# Editing a nanobody against a DUF357 domain

The target is a DUF357 domain-containing protein, and the sequence used here may be just one domain of it. The site is a largely helical surface rich in aromatic side chains.

Target sequence: MNETDRIKKDVALFEDSIAELETLSLDGNEEKVVDNAKRYYEDTKYYLKKGDFFTAFGCINYAHGLVDGLKSTSNIIQTIKMDKR

Starting nanobody: QVQLVETGGGLVQPGGSLRLSCTASGFISSNSFTNWVRQAPGKGLEWLSGIISISGAIYYADSVKGRFTISRDNAKNTLYLQMNSLQPDDTAVYFCARMEFPSPGDYSIYWGQGTQVTVSS

Predicted starting complex, target first:
Amino acid sequence: MNETDRIKKDVALFEDSIAELETLSLDGNEEKVVDNAKRYYEDTKYYLKKGDFFTAFGCINYAHGLVDGLKSTSNIIQTIKMDKR
Amino acid sequence: QVQLVETGGGLVQPGGSLRLSCTASGFISSNSFTNWVRQAPGKGLEWLSGIISISGAIYYADSVKGRFTISRDNAKNTLYLQMNSLQPDDTAVYFCARMEFPSPGDYSIYWGQGTQVTVSS
């Protein structure tokens, strides 16, 4: 798998994670973290177009890291359980 | 600015172990993705593992999963790579690469000078 295909896969996985989070009620701090993650996701697409693959890779993995951190908090876990019923 | 120094490289026999360290100094952002990358003789850079500072999320390349373990000591600003079951094709210069993300659209990448790991009988 070349660098471009790997980054595109990580971008698609991020989009899926955001779609899941957008079905939930997030507090203001959680929304700020999601907004920051989305900005790094946009940076990923920018650097991918410029052929700067390591920078793009860093940006998308950082975006995933922010979202993964939210999903592990008790507030997010409780919201997921309540909203998905 | 951030400065990175790798230590712990050396010569080991096949099947052996080494622990690499990467110490960061200077103005260090808490928002980072800190990585181990290697370059074998005549080859390109190969990303191995990384850790996201805020979440603690850890990622591994398939080629080293199960043999290498990344960890950190935030009090010492030090990143570690425990390498077990080393084989000759793990011979490379190992670099620490730190990406800092103070805000979206504004980030920096810092590289250490590398430490040589040689696996040979």
């Amino acid at each position: 798998m070349n660098e471009t295909d790997r980054i595109k896969k990580d971008v698609a996985l991020f989009e899926d994670s955001i779609a899941e989070l957008e079905t939930l009620s997030l507090d203001g701090n959680e929304e700020k973290v999601v907004d920051n993650a989305k900005r790094y996701y946009e940076d990923t697409k920018y650097y991918l177009k410029k052929g700067d693959f390591f920078t793009a890779f860093g940006c998308i993995n950082y975006a995933h890291g922010l979202v993964d951190g939210l999903k592990s908090t008790s507030n997010i876990i409780q919201t997921i359980k309540m909203d998905k019923r | 600015q951030v400065q990175l120094v790798e230590t712990g490289g050396g010569l080991v026999q096949p099947g052996g172990s080494l622990r690499l360290s990467c110490t960061a100094s200077g103005f260090i952002s808490s928002n980072s993705f800190t990585n181990w990358v290697r370059q074998a003789p005549g080859k390109g850079l190969e990303w191995l593992s990384g850790i996201i500072s805020i979440s603690g999320a850890i990622y591994y390349a398939d080629s080293v999963k199960g043999r290498f373990t990344i960890s950190r000591d935030n009090a010492k600003n030090t990143l570690y790579l425990q390498m077990n079951s080393l084989q000759p094709d793990d011979t490379a210069v190992y670099f620490c690469a730190r990406m800092e993300f103070p805000s979206p659209g504004d980030y920096s990448i810092y590289w250490g000078q590398g430490t040589q790991v040689t696996v040979s009988s």

The nanobody's three binding loops, CDR1, CDR2 and CDR3, join part of its framework in covering the area around target Tyr40, Phe54, Phe57, Gly58 and Tyr62. Residues are numbered sequentially along each chain, not by an antibody scheme. Every structure and every effect on binding here is computed, not measured. Each round edits the running best, which is initially the starting nanobody.

## The loops along the target's helices

Round 1 makes three edits in CDR3: phenylalanine 101 to leucine, proline 104 to tryptophan and tyrosine 107 to phenylalanine. Phe101 lies against target Tyr40, Gly58, Cys59 and Tyr62, Pro104 against target Asn36, Arg39 and Tyr40, and Tyr107 against target Tyr47, Thr55 and Cys59. The modelled interface deteriorates, and the edits are dropped. The variant cannot be placed reliably, so no contact can be blamed.

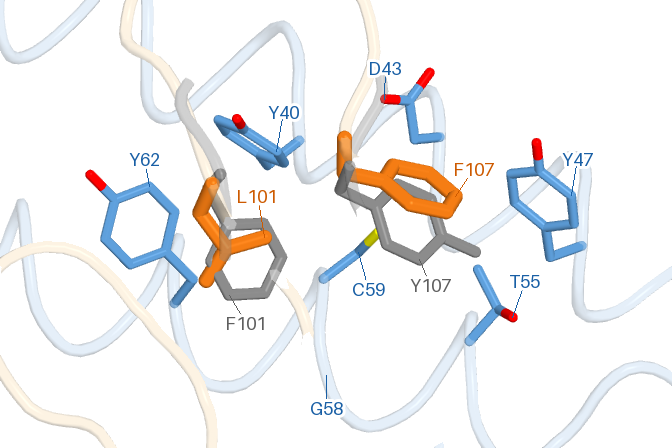
Tyrosine 107 to phenylalanine and phenylalanine 101 to leucine near target Tyr40, Tyr47 and Tyr62, with old side chains gray, new ones orange and target residues blue. Only one of the repeated predictions is pictured each time, with dashes for its possible hydrogen bonds; the text follows the consensus of the predictions, so the two can differ.

Round 2 changes tyrosine 59 to asparagine in CDR2 and glycine 105 to alanine in CDR3. Tyr59 hydrogen-bonds to target Asp68, and the Gly105 backbone to target Asp43. The pair is predicted to weaken binding and is set aside. The new contacts are uncertain, but asparagine may be too short, or alanine may constrain the loop.

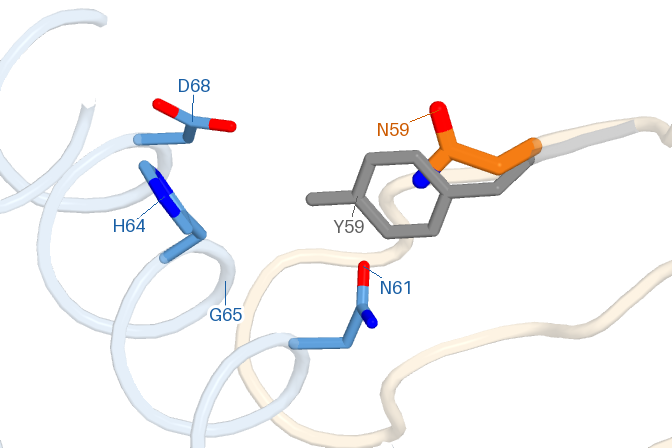
Tyrosine 59 to asparagine near target Asn61 and Asp68, with the variant laid onto the earlier pose.

Round 3 changes serine 32 to glycine in CDR1, where the serine only grazes target Tyr62. Predicted binding is essentially unchanged, and serine stays. Gly32 has no stable target contact, while CDR3 trades a backbone hydrogen bond to target Asp43 for one to target Tyr40. This side chain probably contributes little.

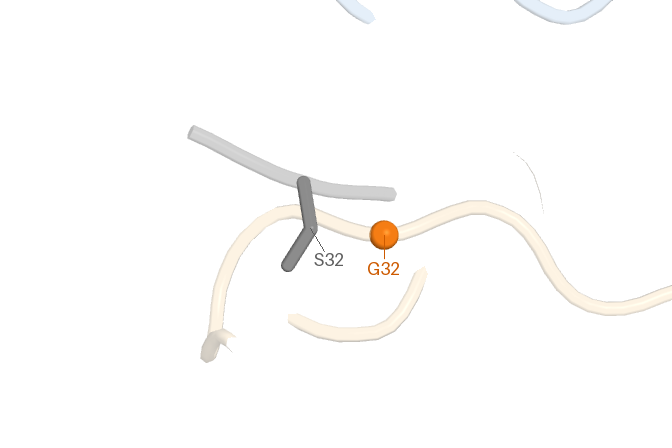
Serine 32 to glycine, with no target residue close enough to draw.

Next door, round 4 changes phenylalanine 33 to histidine, replacing a ring that rests on target Phe57, Gly58 and Asn61. The variant is predicted to bind worse and is discarded. Its placement is unclear. Glycine leaves a flat spot on a helix, and the one at target Gly58 plausibly suits a nonpolar ring better than a smaller, polar one.

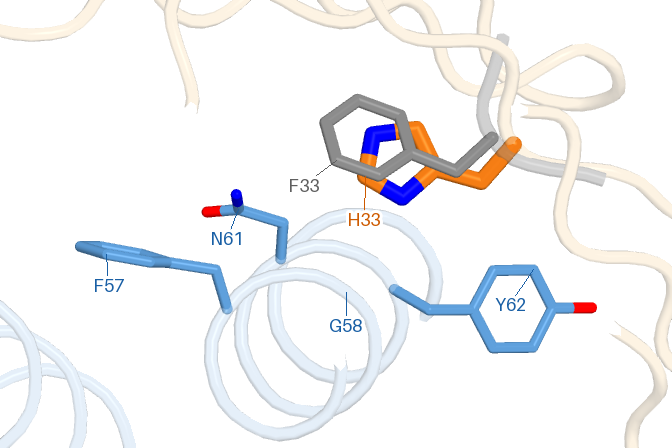
Phenylalanine 33 to histidine beside target Phe57, Gly58 and Asn61.

Round 5 combines phenylalanine 33 to proline with phenylalanine 101 to leucine. Both original rings touch target Gly58 and its neighbours. Together the edits are predicted to weaken binding, and neither is kept. No dependable arrangement emerges, though losing both rings may uncover this patch, and proline may distort CDR1.

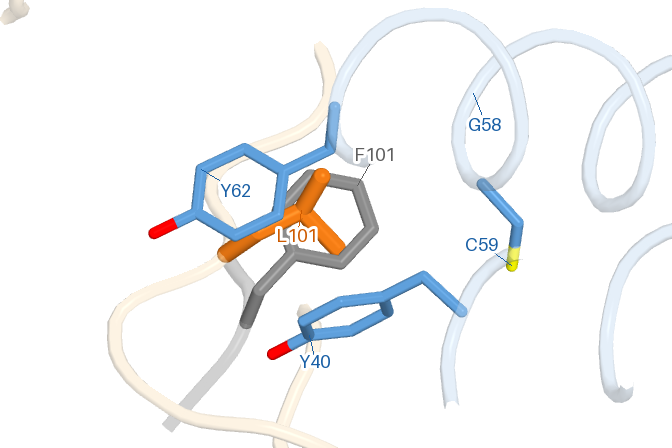
Phenylalanine 101 to leucine among target Tyr40, Gly58, Cys59 and Tyr62.

## The surface between target Tyr40 and Tyr62

Round 6 changes phenylalanine 101 to methionine, removing the ring that meets target Tyr40, Gly58, Cys59 and Tyr62. The modelled interface improves, and this becomes the running best. Met101 keeps those partners and adds a backbone hydrogen bond to target Tyr40. A flexible, nonpolar chain may fill the same space while letting the backbone settle.

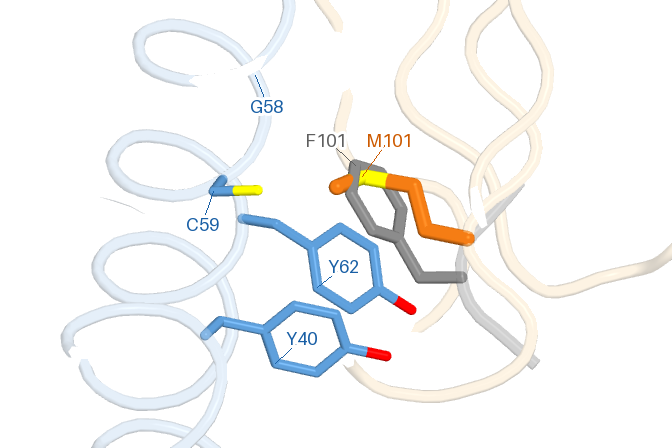
Phenylalanine 101 to methionine among target Tyr40, Gly58, Cys59 and Tyr62.

Round 7 changes isoleucine 52 to methionine in CDR2, methionine 101 back to phenylalanine, and tyrosine 107 to isoleucine. Ile52 touches target Asn61, Tyr62 and Gly65, and Met101 sits between target Tyr40 and Tyr62. Tyr107 contacts target Tyr40, Tyr47, Thr55 and Cys59 and hydrogen-bonds to target Asp43. The variant is predicted to bind far better, and all three edits carry forward.

Met52 reaches target Gly58 in place of Gly65, Phe101 retains the backbone bond, and Ile107 meets target Tyr40, Thr55 and Cys59. Hydrogen bonds to target Gly65 and Asp68 disappear, which suggests that nonpolar fit matters more here. Only Met52 and Ile107 now differ from the start, but their contributions cannot be separated.

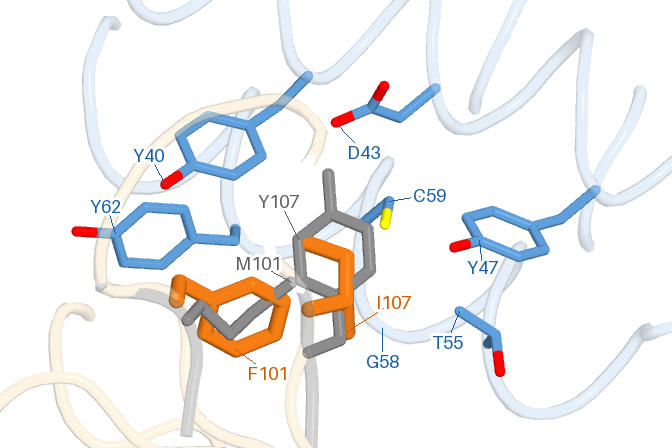
Tyrosine 107 to isoleucine and methionine 101 to phenylalanine near target Tyr40, Thr55 and Cys59.

Round 8 changes proline 102 to serine and serine 103 to glycine. Pro102 brushes target Tyr40, to which the Ser103 backbone hydrogen-bonds. The modelled interface deteriorates, so the running best stands. Both positions keep their contacts, but Phe101 loses its backbone bond and Phe33 leaves target Phe54. The loop may have become too flexible.

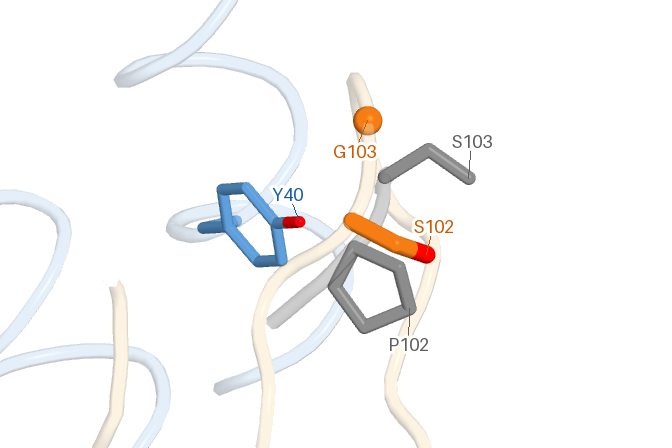
Serine 103 to glycine and proline 102 to serine beside target Tyr40.

Round 9 changes asparagine 31 to glutamate in CDR1 and serine 103 to lysine. Asn31 touches and hydrogen-bonds to target Tyr62, while Ser103 has its backbone bond to target Tyr40. The pair is predicted to strengthen binding and joins the running best. Glu31 touches target Tyr62 without the hydrogen bond, and Lys103 preserves the backbone bond. Elsewhere, target Arg6 gains contact with binder Trp47 and is no longer near the like-charged binder Lys65. That shift may help, since the local contacts do not explain the gain.

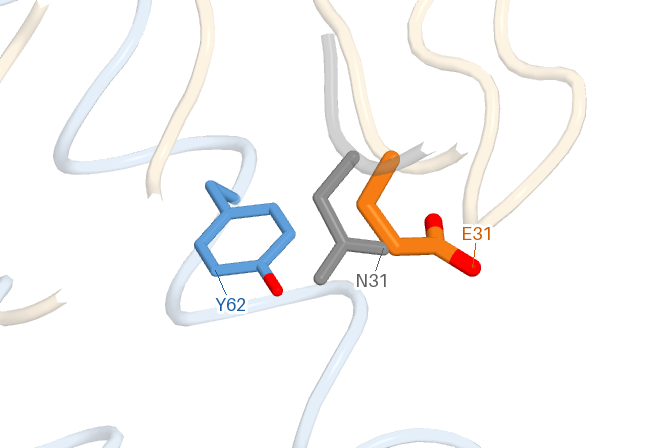
Asparagine 31 to glutamate beside target Tyr62.

Round 10 changes glutamate 31 to aspartate, phenylalanine 33 to tyrosine and phenylalanine 101 to isoleucine. Glu31 meets target Tyr62, Phe33 covers target Phe54, Phe57 and Gly58, and Phe101 bridges target Tyr40 and Tyr62. This variant is predicted to bind far worse and is dropped. It has no trustworthy placement. A buried hydroxyl at 33 or a branched chain at 101 could each disturb the fit.

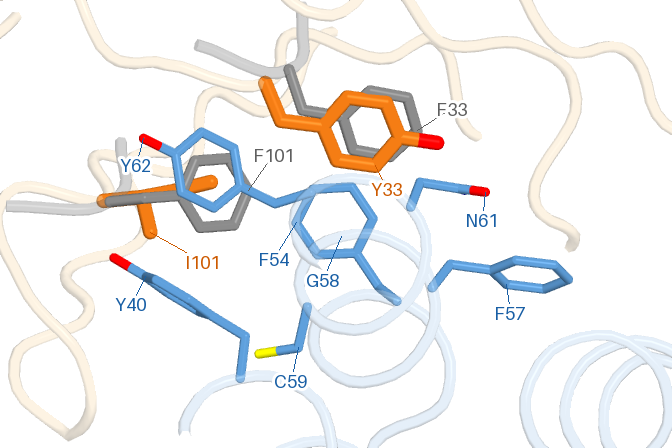
Phenylalanine 101 to isoleucine and phenylalanine 33 to tyrosine near target Tyr40, Phe57 and Gly58.

## The CDR3 turn and the CDR2 edge

Round 11 changes glycine 105 to proline, at the backbone hydrogen bond to target Asp43. The modelled interface deteriorates sharply, and glycine stays. Pro105 only skims target Arg39, Tyr40 and Asp43, while Phe101 loses its backbone bond and its contact with target Cys59. Proline has no amide hydrogen to donate and restricts backbone angles, so it probably reshapes the turn.

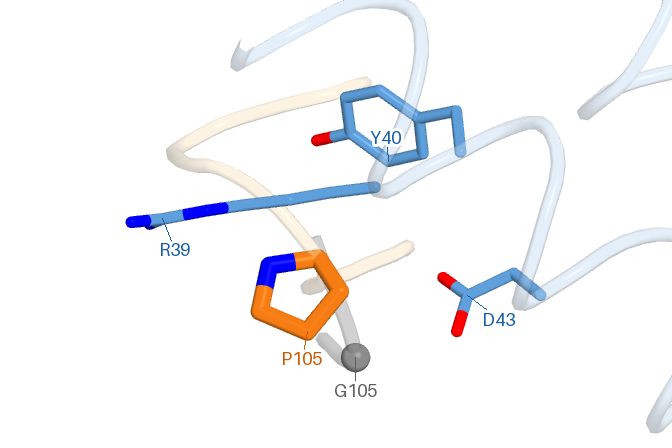
Glycine 105 to proline near target Arg39, Tyr40 and Asp43.

Round 12 changes methionine 52 to histidine, serine 55 to leucine and proline 104 to glutamine. Met52 lies on target Gly58, Asn61 and Tyr62, Ser55 grazes target Gly65, and Pro104 rests on target Asn36, Arg39 and Tyr40. The set is predicted to weaken binding greatly and is rejected. Leu55 reaches target Asp68 and Gly69, but His52 loses target Gly58 and Gln104 merely brushes target Arg39. New contacts at the edge apparently cannot offset those losses.

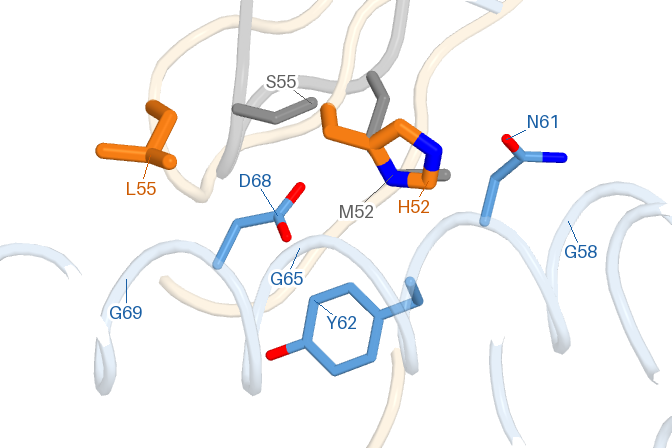
Methionine 52 to histidine and serine 55 to leucine near target Gly58, Tyr62 and Asp68.

Round 13 makes a single edit, proline 104 to methionine, against target Asn36, Arg39 and Tyr40. The result is predicted to bind worse, so proline remains. Met104 keeps only a faint contact with target Arg39, and neighbouring backbone hydrogen bonds rearrange. Proline's ring likely both shapes the turn and fits the helix surface.

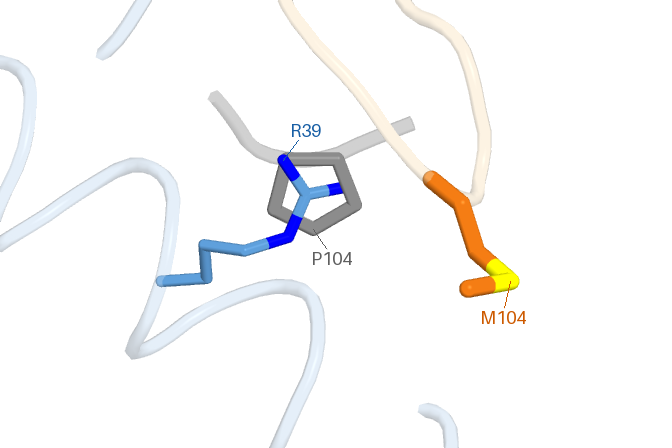
Proline 104 to methionine near target Arg39, with the old binder laid onto the new pose.

## Around target Gly58 and its flanks

Round 14 changes glycine 56 to aspartate, tyrosine 59 to phenylalanine and phenylalanine 101 to arginine. Gly56 has no lasting target contact, Tyr59 now touches target Phe57 and hydrogen-bonds to target Asn61, and Phe101 covers target Gly58 and Cys59. The modelled interface deteriorates severely, and nothing is kept. The geometry is unresolved, but burying arginine's charge or removing the tyrosine hydroxyl could be costly.

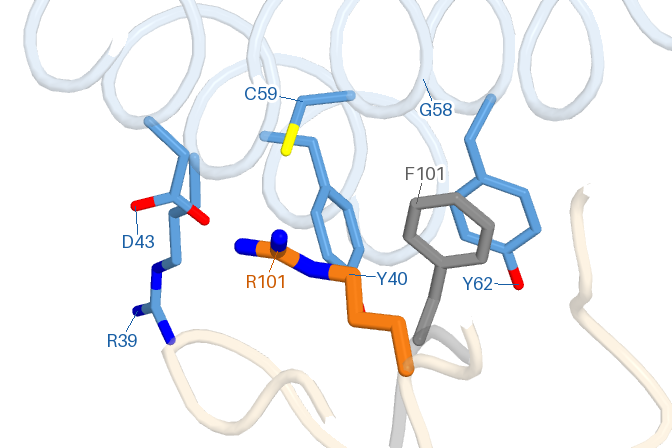
Phenylalanine 101 to arginine near target Tyr40, Asp43 and Tyr62, with the variant laid onto the earlier pose.

Round 15 changes methionine 52 to isoleucine and phenylalanine 101 to threonine. Both old residues touch target Gly58 and Tyr62. The variant is predicted to bind far worse and is discarded. Ile52 meets target Tyr62 and Gly65, and Thr101 adds a hydrogen bond to target Tyr40, but neither reaches target Gly58. An extra polar contact seems a poor exchange for covering that spot.

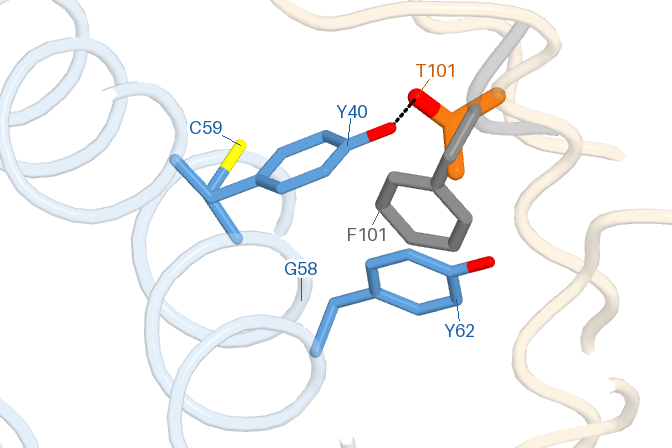
Phenylalanine 101 to threonine with target Tyr40, Gly58, Cys59 and Tyr62.

Round 16 changes methionine 99 to tryptophan, proline 104 to leucine and isoleucine 107 to tyrosine. Met99 contacts target Phe54, Thr55 and Gly58, Pro104 target Asn36, Arg39 and Tyr40, and Ile107 target Tyr40, Tyr47, Thr55 and Cys59. These edits are predicted to weaken binding substantially and are dropped. Without a reliable structure, crowding by tryptophan and a loosened turn remain only possibilities.

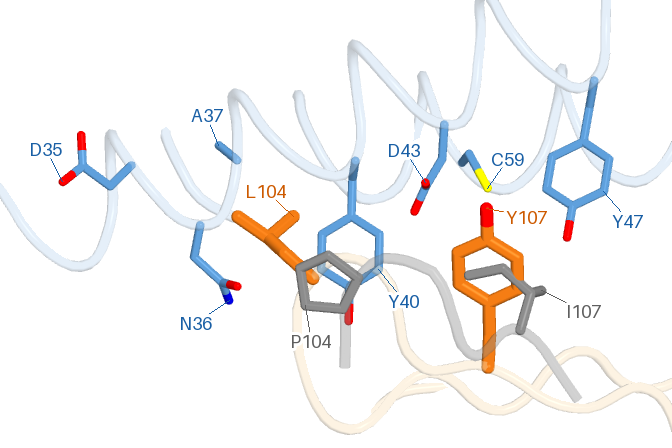
Isoleucine 107 to tyrosine and proline 104 to leucine near target Asn36, Tyr40 and Tyr47, with the variant laid onto the earlier pose.

Round 17 changes asparagine 35 to proline in CDR1, tyrosine 59 to glycine and proline 104 to alanine. Asn35 touches target Phe54, Tyr59 target Phe57 and Asn61, and Pro104 target Asn36, Arg39 and Tyr40. The modelled interface deteriorates greatly, leaving the running best in place. Pro35 still meets target Phe54, but Gly59 and Ala104 make only glancing contacts. The smaller residues probably leave both flanks poorly supported.

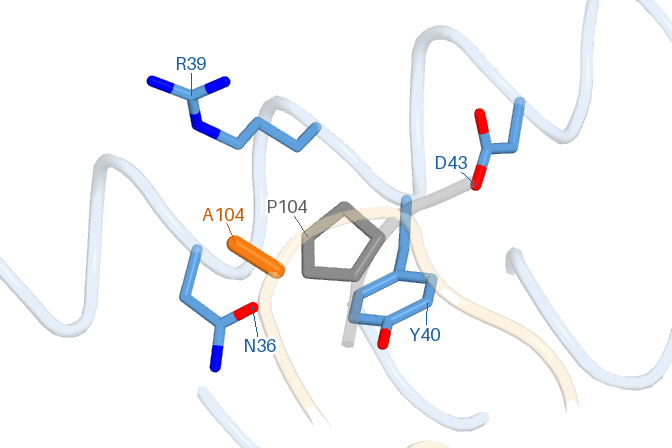
Proline 104 to alanine near target Asn36, Arg39 and Tyr40.

Round 18 changes glutamate 31 to tryptophan, where the glutamate leans on target Tyr62. This variant is predicted to bind worse, and glutamate stays. Trp31 hardly reaches that tyrosine, and Phe33 loses target Phe54. The bulky ring may shift CDR1 without finding a surface of its own.

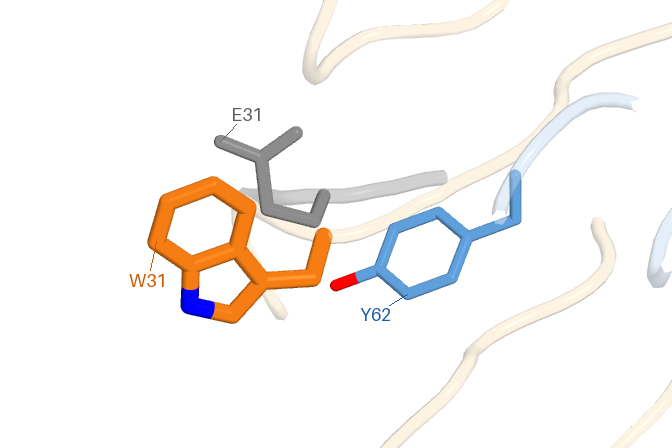
Glutamate 31 to tryptophan beside target Tyr62.

## The interface as a whole

The overall best is the design from round 9, which has a confidently modelled interface and is predicted to bind far better than the start. It carries asparagine 31 to glutamate, isoleucine 52 to methionine, serine 103 to lysine and tyrosine 107 to isoleucine.

Final nanobody: QVQLVETGGGLVQPGGSLRLSCTASGFISSESFTNWVRQAPGKGLEWLSGIMSISGAIYYADSVKGRFTISRDNAKNTLYLQMNSLQPDDTAVYFCARMEFPKPGDISIYWGQGTQVTVSS

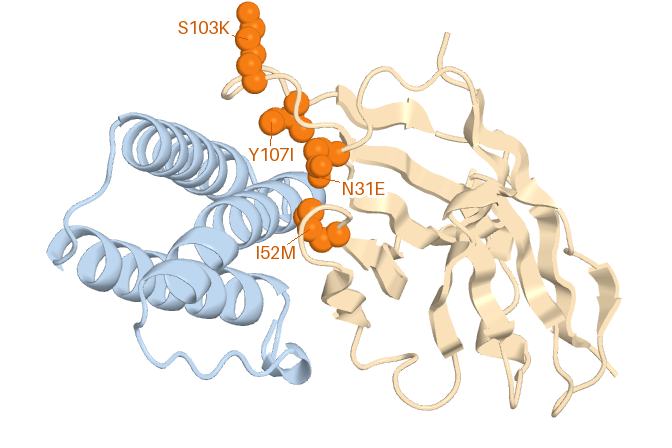
The whole final complex, with the target pale blue, the binder pale orange and side chains that differ from the start as orange spheres.

The predictions favor nonpolar cover over target Gly58 and its aromatic neighbours, supplied by binder Phe33, Met52, Met99 and Phe101. Methionine also suits position 101, at least in the starting background. Binder Ile107, favored together with Met52, extends that cover to target Thr55 and Cys59. Binder Trp47, Ile109 and Trp111 surround target Phe54, though no edit tests them.

Along target Asn36 to Asp43, the predictions favor a turn that retains binder Pro104 and Gly105, with backbone hydrogen bonds to target Tyr40 and Asp43. Polar groups have a place on the flanks: binder Tyr59 bonds to target Asn61, and binder Glu31 and Lys103 are favored as a pair.

Single edits argue against histidine at binder position 33, tryptophan at 31, methionine at 104 and proline at 105. Combined edits suggest, less firmly, avoiding branched, polar or charged residues at 101, small residues at 59, and any new hydrogen bond that comes at the cost of nonpolar cover at the centre.